Researcher: The target is a bacterial 4-hydroxybenzoyl-CoA thioesterase, and the site is a patch of strands and adjoining loops. The binder is a nanobody.

Target sequence: MKIVHHANYVRYLELARVAWMDEHDRPYRAYVAEGLHFATIRVEVDYRRSAAFDDVLEIATWMEWVRGASLRMSYAIHREGEVLAVAATEHAMVDESGRPRRIPKDRRDALATRALSRRQGA

Starting nanobody: QVQLVESGGGLVQPGGSLRLSCAASRSISNVIYIGWYRQAPGKERESVASHIIDSPTYYADSVKGRFTISRDNAKNTVYLQMNSLKPEDTAVYYCTTIDRRTYETSWGQGTQVTVSS

Modelled complex:
Amino acid sequence: MKIVHHANYVRYLELARVAWMDEHDRPYRAYVAEGLHFATIRVEVDYRRSAAFDDVLEIATWMEWVRGASLRMSYAIHREGEVLAVAATEHAMVDESGRPRRIPKDRRDALATRALSRRQGA
Amino acid sequence: QVQLVESGGGLVQPGGSLRLSCAASRSISNVIYIGWYRQAPGKERESVASHIIDSPTYYADSVKGRFTISRDNAKNTVYLQMNSLKPEDTAVYYCTTIDRRTYETSWGQGTQVTVSS
Repeated sequence: MKIVHHANYVRYLELARVAWMDEHDRPYRAYVAEGLHFATIRVEVDYRRSAAFDDVLEIATWMEWVRGASLRMSYAIHREGEVLAVAATEHAMVDESGRPRRIPKDRRDALATRALSRRQGA
Repeated sequence: QVQLVESGGGLVQPGGSLRLSCAASRSISNVIYIGWYRQAPGKERESVASHIIDSPTYYADSVKGRFTISRDNAKNTVYLQMNSLKPEDTAVYYCTTIDRRTYETSWGQGTQVTVSS
């Protein structure tokens, strides 16, 4: 994913996660139509170098793991072959009332085949 | 920390080729970043070629079509094949990684490449 830098990196992580799910899972709206949402429960950012205003940034995005009710996404923000920040987010599935729910089994199983821990034997 | 040791540098004539190797003390299959930087005398260090997880391979514009980065995860080694070398490629070349789990950066000691007649 490419983005023009105008804001802090936390906003970019959400955009990158949604784009990743559109490409590799299903549109986020499909979860919403079933009364399900991914609530963010953890954000980690390790800033290494600053970016200039209007820089075009690239965001590498991957799934680290998926569990029954939660998943972890990781990110590397880079420009011209240089890593500017590394980050991770964790999300829990909830219903419209905010109650914990399991990720639907067919989605969990599909996501598990794409998760980096599964692919690389982490 | 991963220890990185570069080799394969030396003196070569313009138009020649060199292959740099970077041996890692631990597995390189689980890195966010692995690649090559270079620093010429009096200049800032620049990224030359790299693999960033889930991203296309990066090459600096000055080396595109001449340099190829590759890796052998079974040997914990990354390579830089440098063809059609120019005097402007003269620099110390450094291998570097970012660990996926700890986010720690490791650097090698560097290997000198000199392109001169």

Modeller: All structures and binding effects here are computational predictions, with no experimental measurement behind them. Numbering runs sequentially along each chain rather than following an antibody scheme.

Researcher: The first round edits the binder's CDR2 with I53→V/Y58→L. What happens?

Modeller: Predicted affinity is lower, so the starting design remains the current lead. V53 still meets target W62 and L116, but L58 loses tyrosine's hydrogen bond to the target E80 backbone and its contact with G81. Binder S55 also loses its bond to target H78. The reduced contact with the E80–G81 loop may explain the decline.

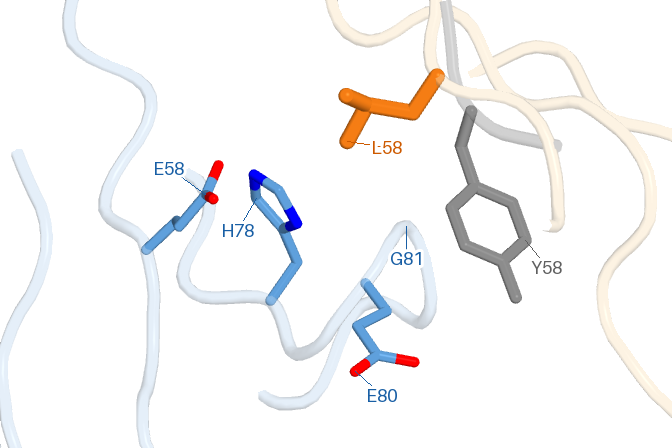
Y58→L near target E58, H78, E80 and G81, with the old side chain gray, the new one orange and target residues blue. Throughout, dashed lines are the polar contacts of just the one model drawn; the description keeps to bonds found in a majority of the models.

Researcher: What about Y33→V/Y58→N, in CDR1 and CDR2?

Modeller: It underperforms badly in silico. The tyrosines rest against target V83 and the E80–G81 loop, respectively. With smaller replacements the nanobody sits differently, V33 grazing target A60 and H78, and N58 grazing M1. One or both rings may help set the orientation.

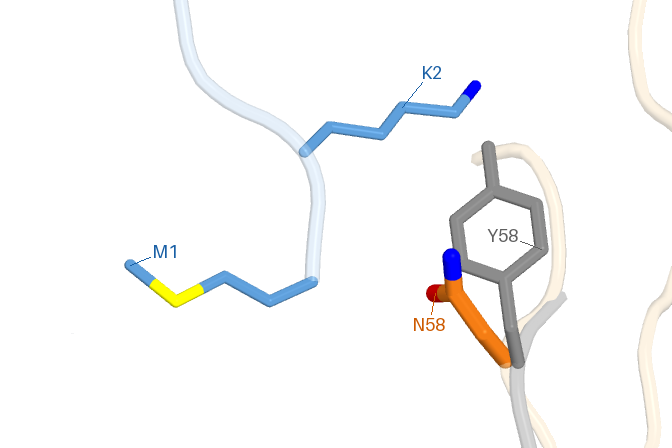
Y58→N near target M1 and K2, with the old binder laid onto the new pose.

Researcher: And D54→N/Y103→F, in CDR2 and CDR3?

Modeller: Predicted affinity is higher, and this becomes the current lead. Where D54 only brushes the target, neutral N54 hydrogen-bonds to its T61 backbone, plausibly because an amide can donate a hydrogen. F103 keeps a backbone bond to target R48 and contact with V86, trading D46 for A87, which suits a ring without a hydroxyl. The binder's framework Y37 also gains a bond to target E82. Either edit could be responsible.

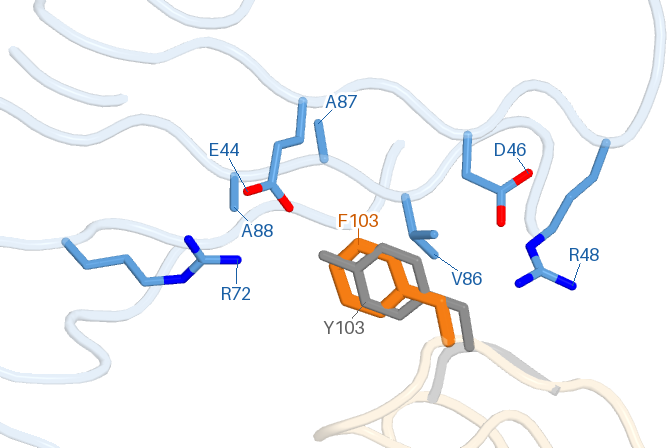
Y103→F near target D46, R48, V86, A87 and A88.

Researcher: How does I32→A/I34→L, within CDR1, compare?

Modeller: It outperforms the current lead in silico, and both edits carry forward. A32 keeps target W62 but gives up V86, while neither residue at binder position 34 makes lasting contact. Binder F103 now reaches target A88. The loops may settle better, though the contacts hardly explain the gain.

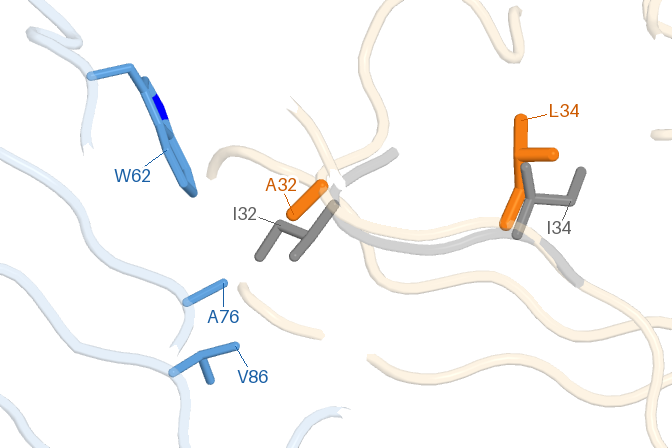
I32→A/I34→L with target W62, A76 and V86.

Researcher: What does S50→T/N54→Y do in CDR2?

Modeller: Predicted affinity is much lower. T50 preserves serine's bond to the target G81 backbone. Y54 exchanges the bond to target T61 for packing against W62 and L116. That may be a poor trade, although threonine's extra methyl could also matter.

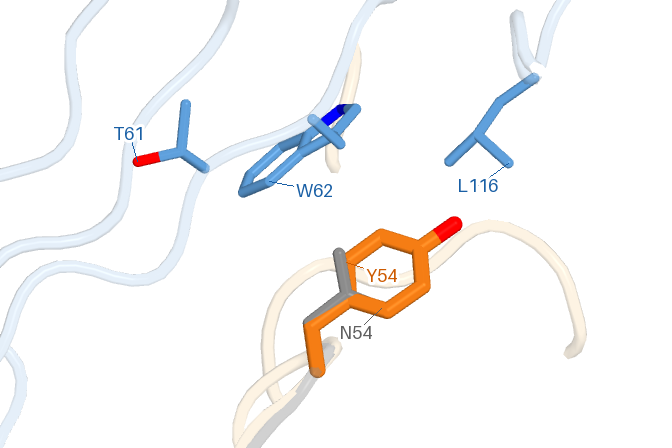
N54→Y beside target T61, W62 and L116.

Researcher: And S55→W/R100→W, in CDR2 and CDR3?

Modeller: That underperforms by a wide margin in silico. W55 replaces a hydrogen bond to target H78 with broad packing that includes I59, A60 and H78. W100 still touches target W62 but loses L116 and arginine's salt bridge to E64. The added bulk, the lost charge pairing or both may be to blame.

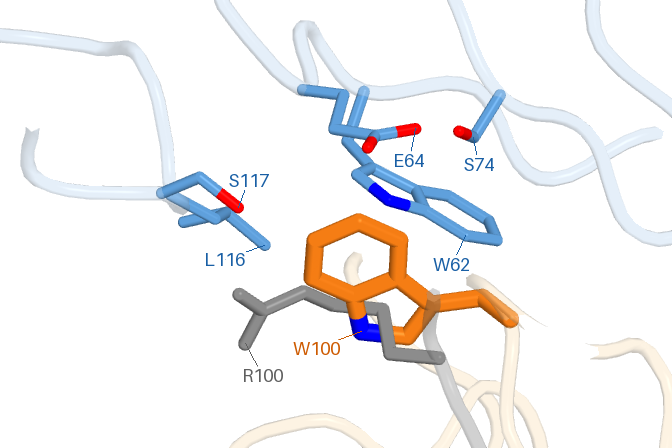
R100→W among target W62, E64, S74, L116 and S117.

Researcher: How about R100→T/F103→L, both in CDR3?

Modeller: This pair has lower predicted affinity. T100 gains a backbone bond to target W62 but forfeits the E64 salt bridge. L103 keeps its backbone bond to target R48 and touches W62 instead of A88, while binder I52 loses target V83. Losing the charge, the ring or both may be the cost.

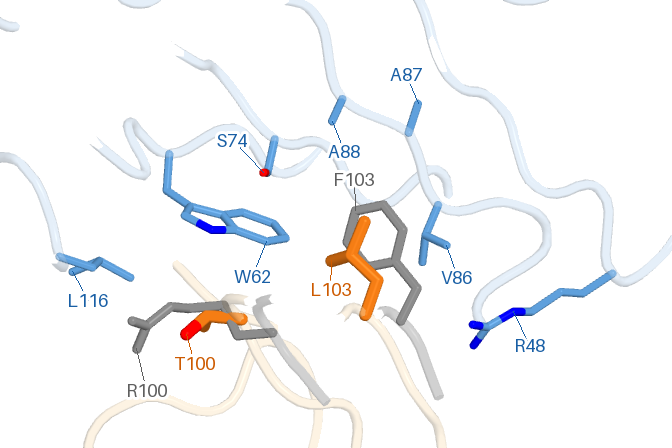
R100→T/F103→L with target R48, W62, V86, A88 and L116.

Researcher: What comes of I52→L/I53→T in CDR2?

Modeller: Far lower predicted affinity. I52 lies against target H78, G81 and V83, whereas L52 keeps H78 and shifts toward A60 and A76. T53 still meets target W62, with a more polar side chain. Binder S50 and Y37 lose their hydrogen bonds, though others form to target G81. Side-chain shape may matter here as well as hydrophobicity.

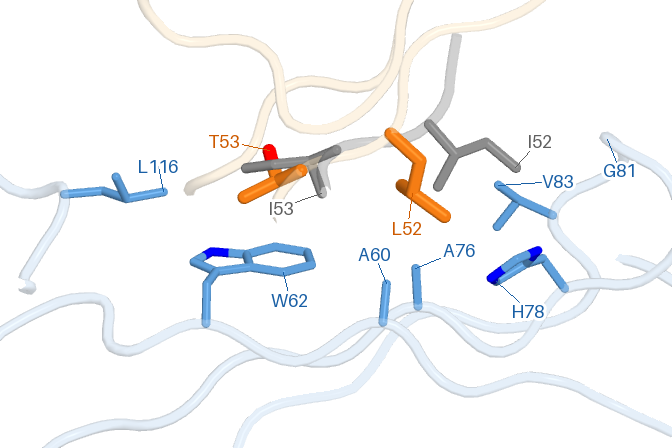
I52→L/I53→T near target A60, W62, A76, H78, G81 and V83.

Researcher: And I98→A/T105→E in CDR3?

Modeller: Predicted affinity is about unchanged, so the current lead stays. The small A98 loses contact with target V83. E105 replaces threonine's hydrogen bond to target R48 with packing there and a salt bridge to R49. A gain and a loss may be cancelling.

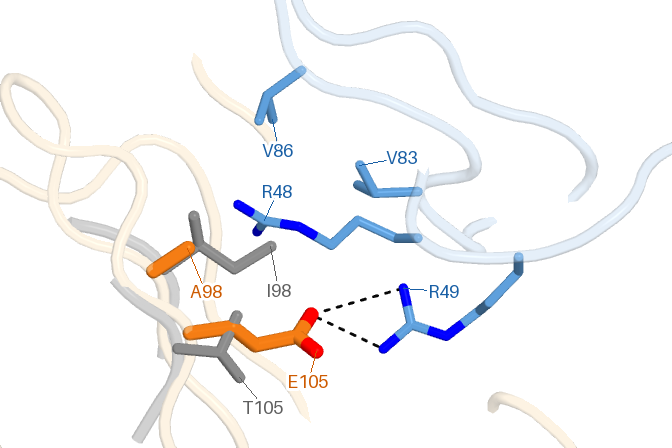
I98→A/T105→E with target R48, R49, V83 and V86.

Researcher: Back in CDR2, what about I52→D/I53→M?

Modeller: It underperforms severely in silico. No reliable placement emerges, so the new contacts are unknown. The isoleucines cover target V83, H78 and W62, and burying aspartate's charge there would plausibly be costly.

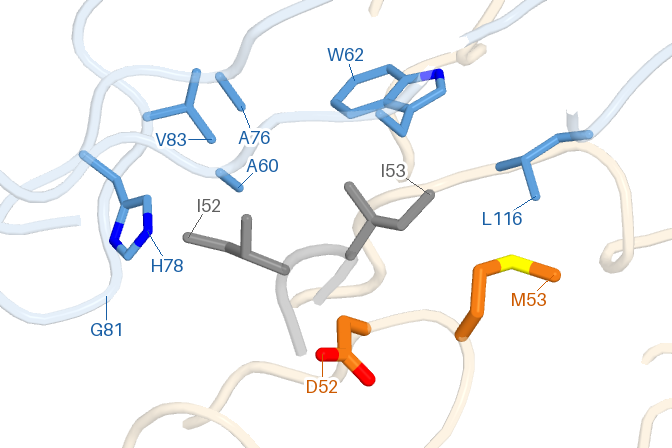
I52→D/I53→M laid onto the earlier design's pose, near target W62, H78, G81 and V83.

Researcher: How does I53→R/T105→E fare?

Modeller: Its predicted affinity is far lower. E105 forms salt bridges with target R48 and R49, while R53 keeps target W62 and adds L116. Binder F103 trades target A88 for D46. The contacts do not clearly explain the drop, but arginine may be poorly suited to isoleucine's hydrophobic spot.

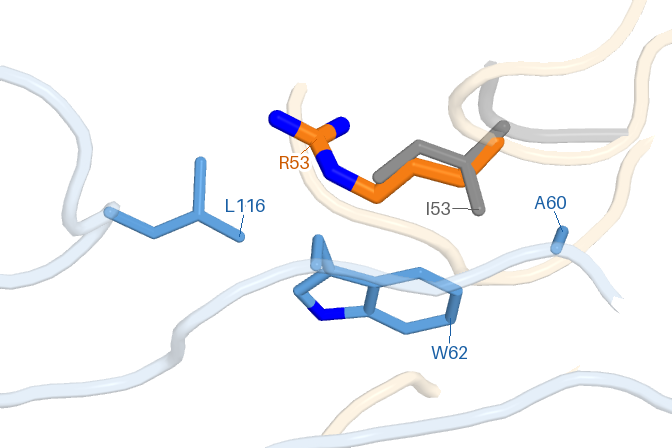
I53→R beside target A60, W62 and L116.

Researcher: What about Y33→S/F103→V, in CDR1 and CDR3?

Modeller: The pair underperforms heavily in silico. S33 scarcely reaches target V83, where tyrosine rests. V103 keeps the backbone bond to target R48 and contact with V86, but swaps A87 and A88 for D46. Binder Y37 loses its bond to target E82. These short side chains probably cover less hydrophobic surface than the rings.

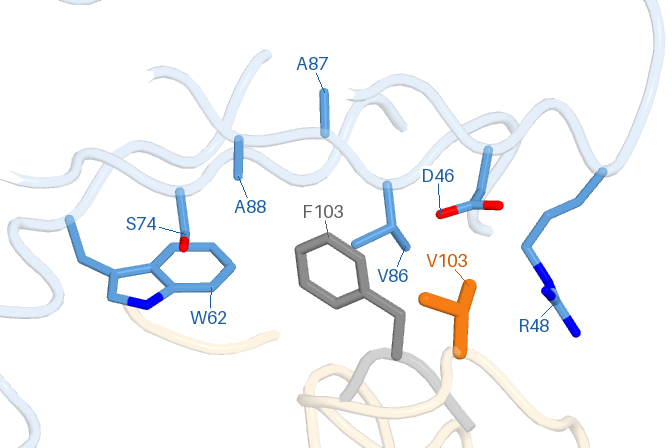
F103→V near target D46, R48, V86, A87 and A88.

Researcher: And S55→T/T105→E?

Modeller: This outperforms in silico and becomes the current lead. T55 gives up serine's bond to target H78, only skimming it and A60. E105 turns a hydrogen bond to target R48 into salt bridges with R48 and R49. Charge complementarity is a plausible benefit, though this round does not separate the edits.

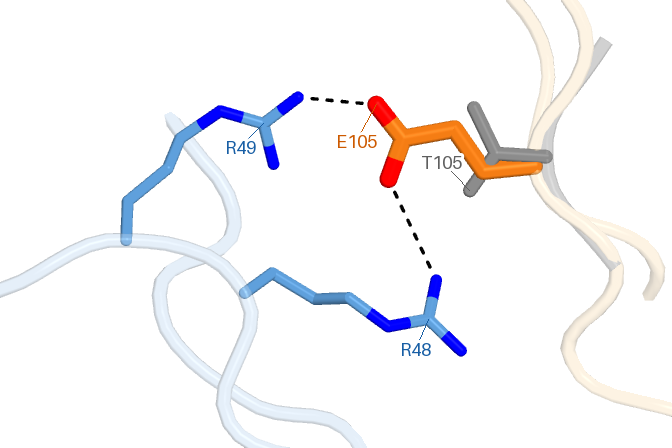
T105→E with target R48 and R49.

Researcher: How does S50→K/F103→I compare?

Modeller: Predicted affinity is much lower. The nanobody's placement is too uncertain to assign contacts. A long lysine may not fit where serine bonds to the target G81 backbone, and isoleucine may not match the ring's coverage of target V86, A87 and A88.

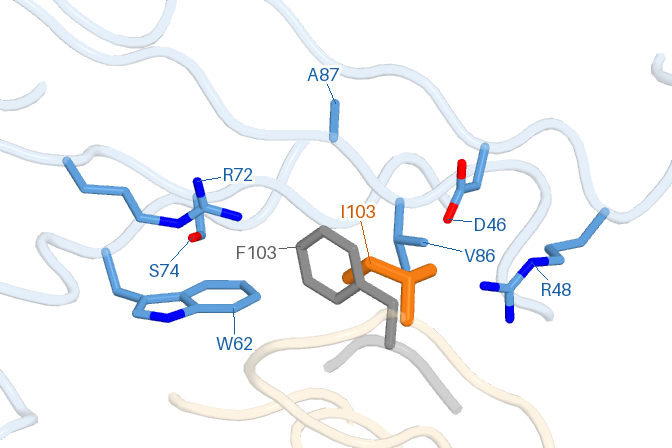
F103→I laid onto the earlier design's pose, near target D46, R48, W62, V86 and A87.

Researcher: And I52→E/Y58→F in CDR2?

Modeller: In silico it underperforms sharply, again without a dependable pose. Glutamate would put a charge where isoleucine meets target V83, and phenylalanine lacks the hydroxyl for bonding to the target E80 backbone. Either could contribute.

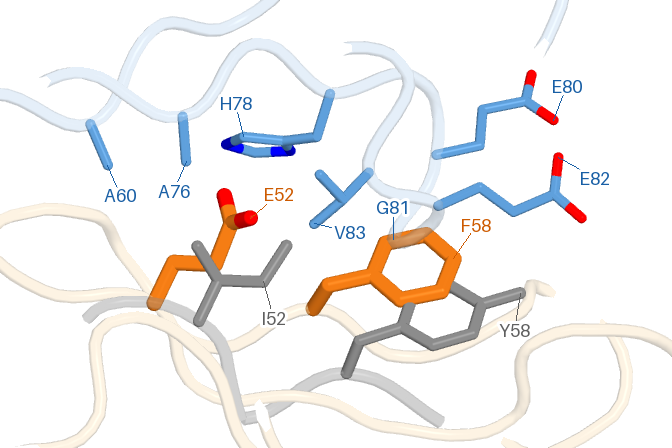
I52→E/Y58→F with target H78, E80, G81, E82 and V83.

Researcher: What does A32→F/E105→T do?

Modeller: Predicted affinity is lower, and the current lead stays. F32 adds target A76 and V86 to its W62 contact, while T105 exchanges both salt bridges for a hydrogen bond to target R48. Binder Y37 and S50 also lose their bonds. The ring may displace its neighbours, or the lost charge may outweigh the extra packing.

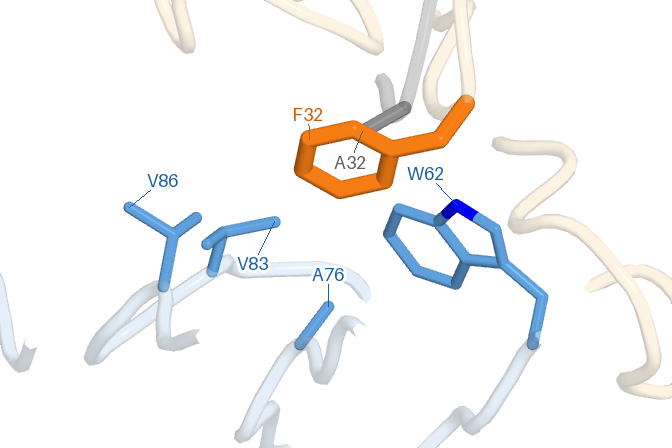
A32→F near target W62, A76, V83 and V86.

Researcher: Which design is best overall?

Modeller: The one carrying I32→A/I34→L/D54→N/S55→T/Y103→F/T105→E. Its predicted affinity is far higher than the starting nanobody's, and its interface is confidently modelled.

Final nanobody: QVQLVESGGGLVQPGGSLRLSCAASRSISNVAYLGWYRQAPGKERESVASHIINTPTYYADSVKGRFTISRDNAKNTVYLQMNSLKPEDTAVYYCTTIDRRTFEESWGQGTQVTVSS

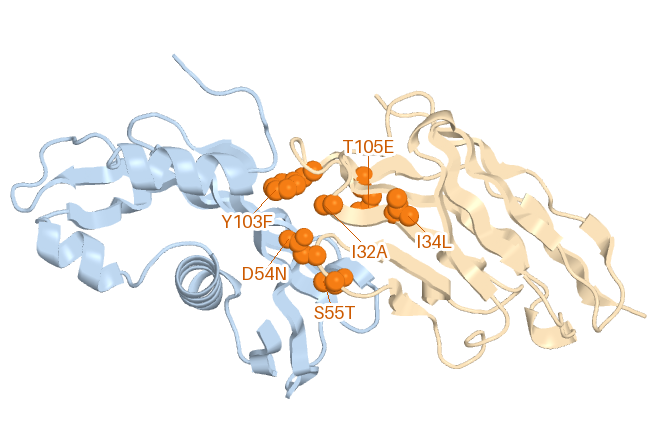
The whole final complex, with the target pale blue, the binder pale orange and side chains that differ from the start as orange spheres.

Researcher: So what does this target want from a binder?

Modeller: The predictions favor a hydrophobic centre: binder Y33, I52 and I98 on target V83, a small A32 and nonpolar I53 on target W62, and aromatic F103 along target V86 to A88. Around it, binder S50, N54 and Y58 hydrogen-bond to the target backbone at G81, T61 and E80, and binder Y37 to target E82. Opposite charges complete the interface, with binder R100 on target E64 and binder E105 on target R48 and R49.

Because the edits come in pairs, individual preferences remain inferences. Still, the predictions argue against charges at binder positions 52 and 53, bulky residues at 50, 54 and 55, replacing the rings at 33, 58 and 103 with smaller side chains, and giving up the salt bridges for extra packing.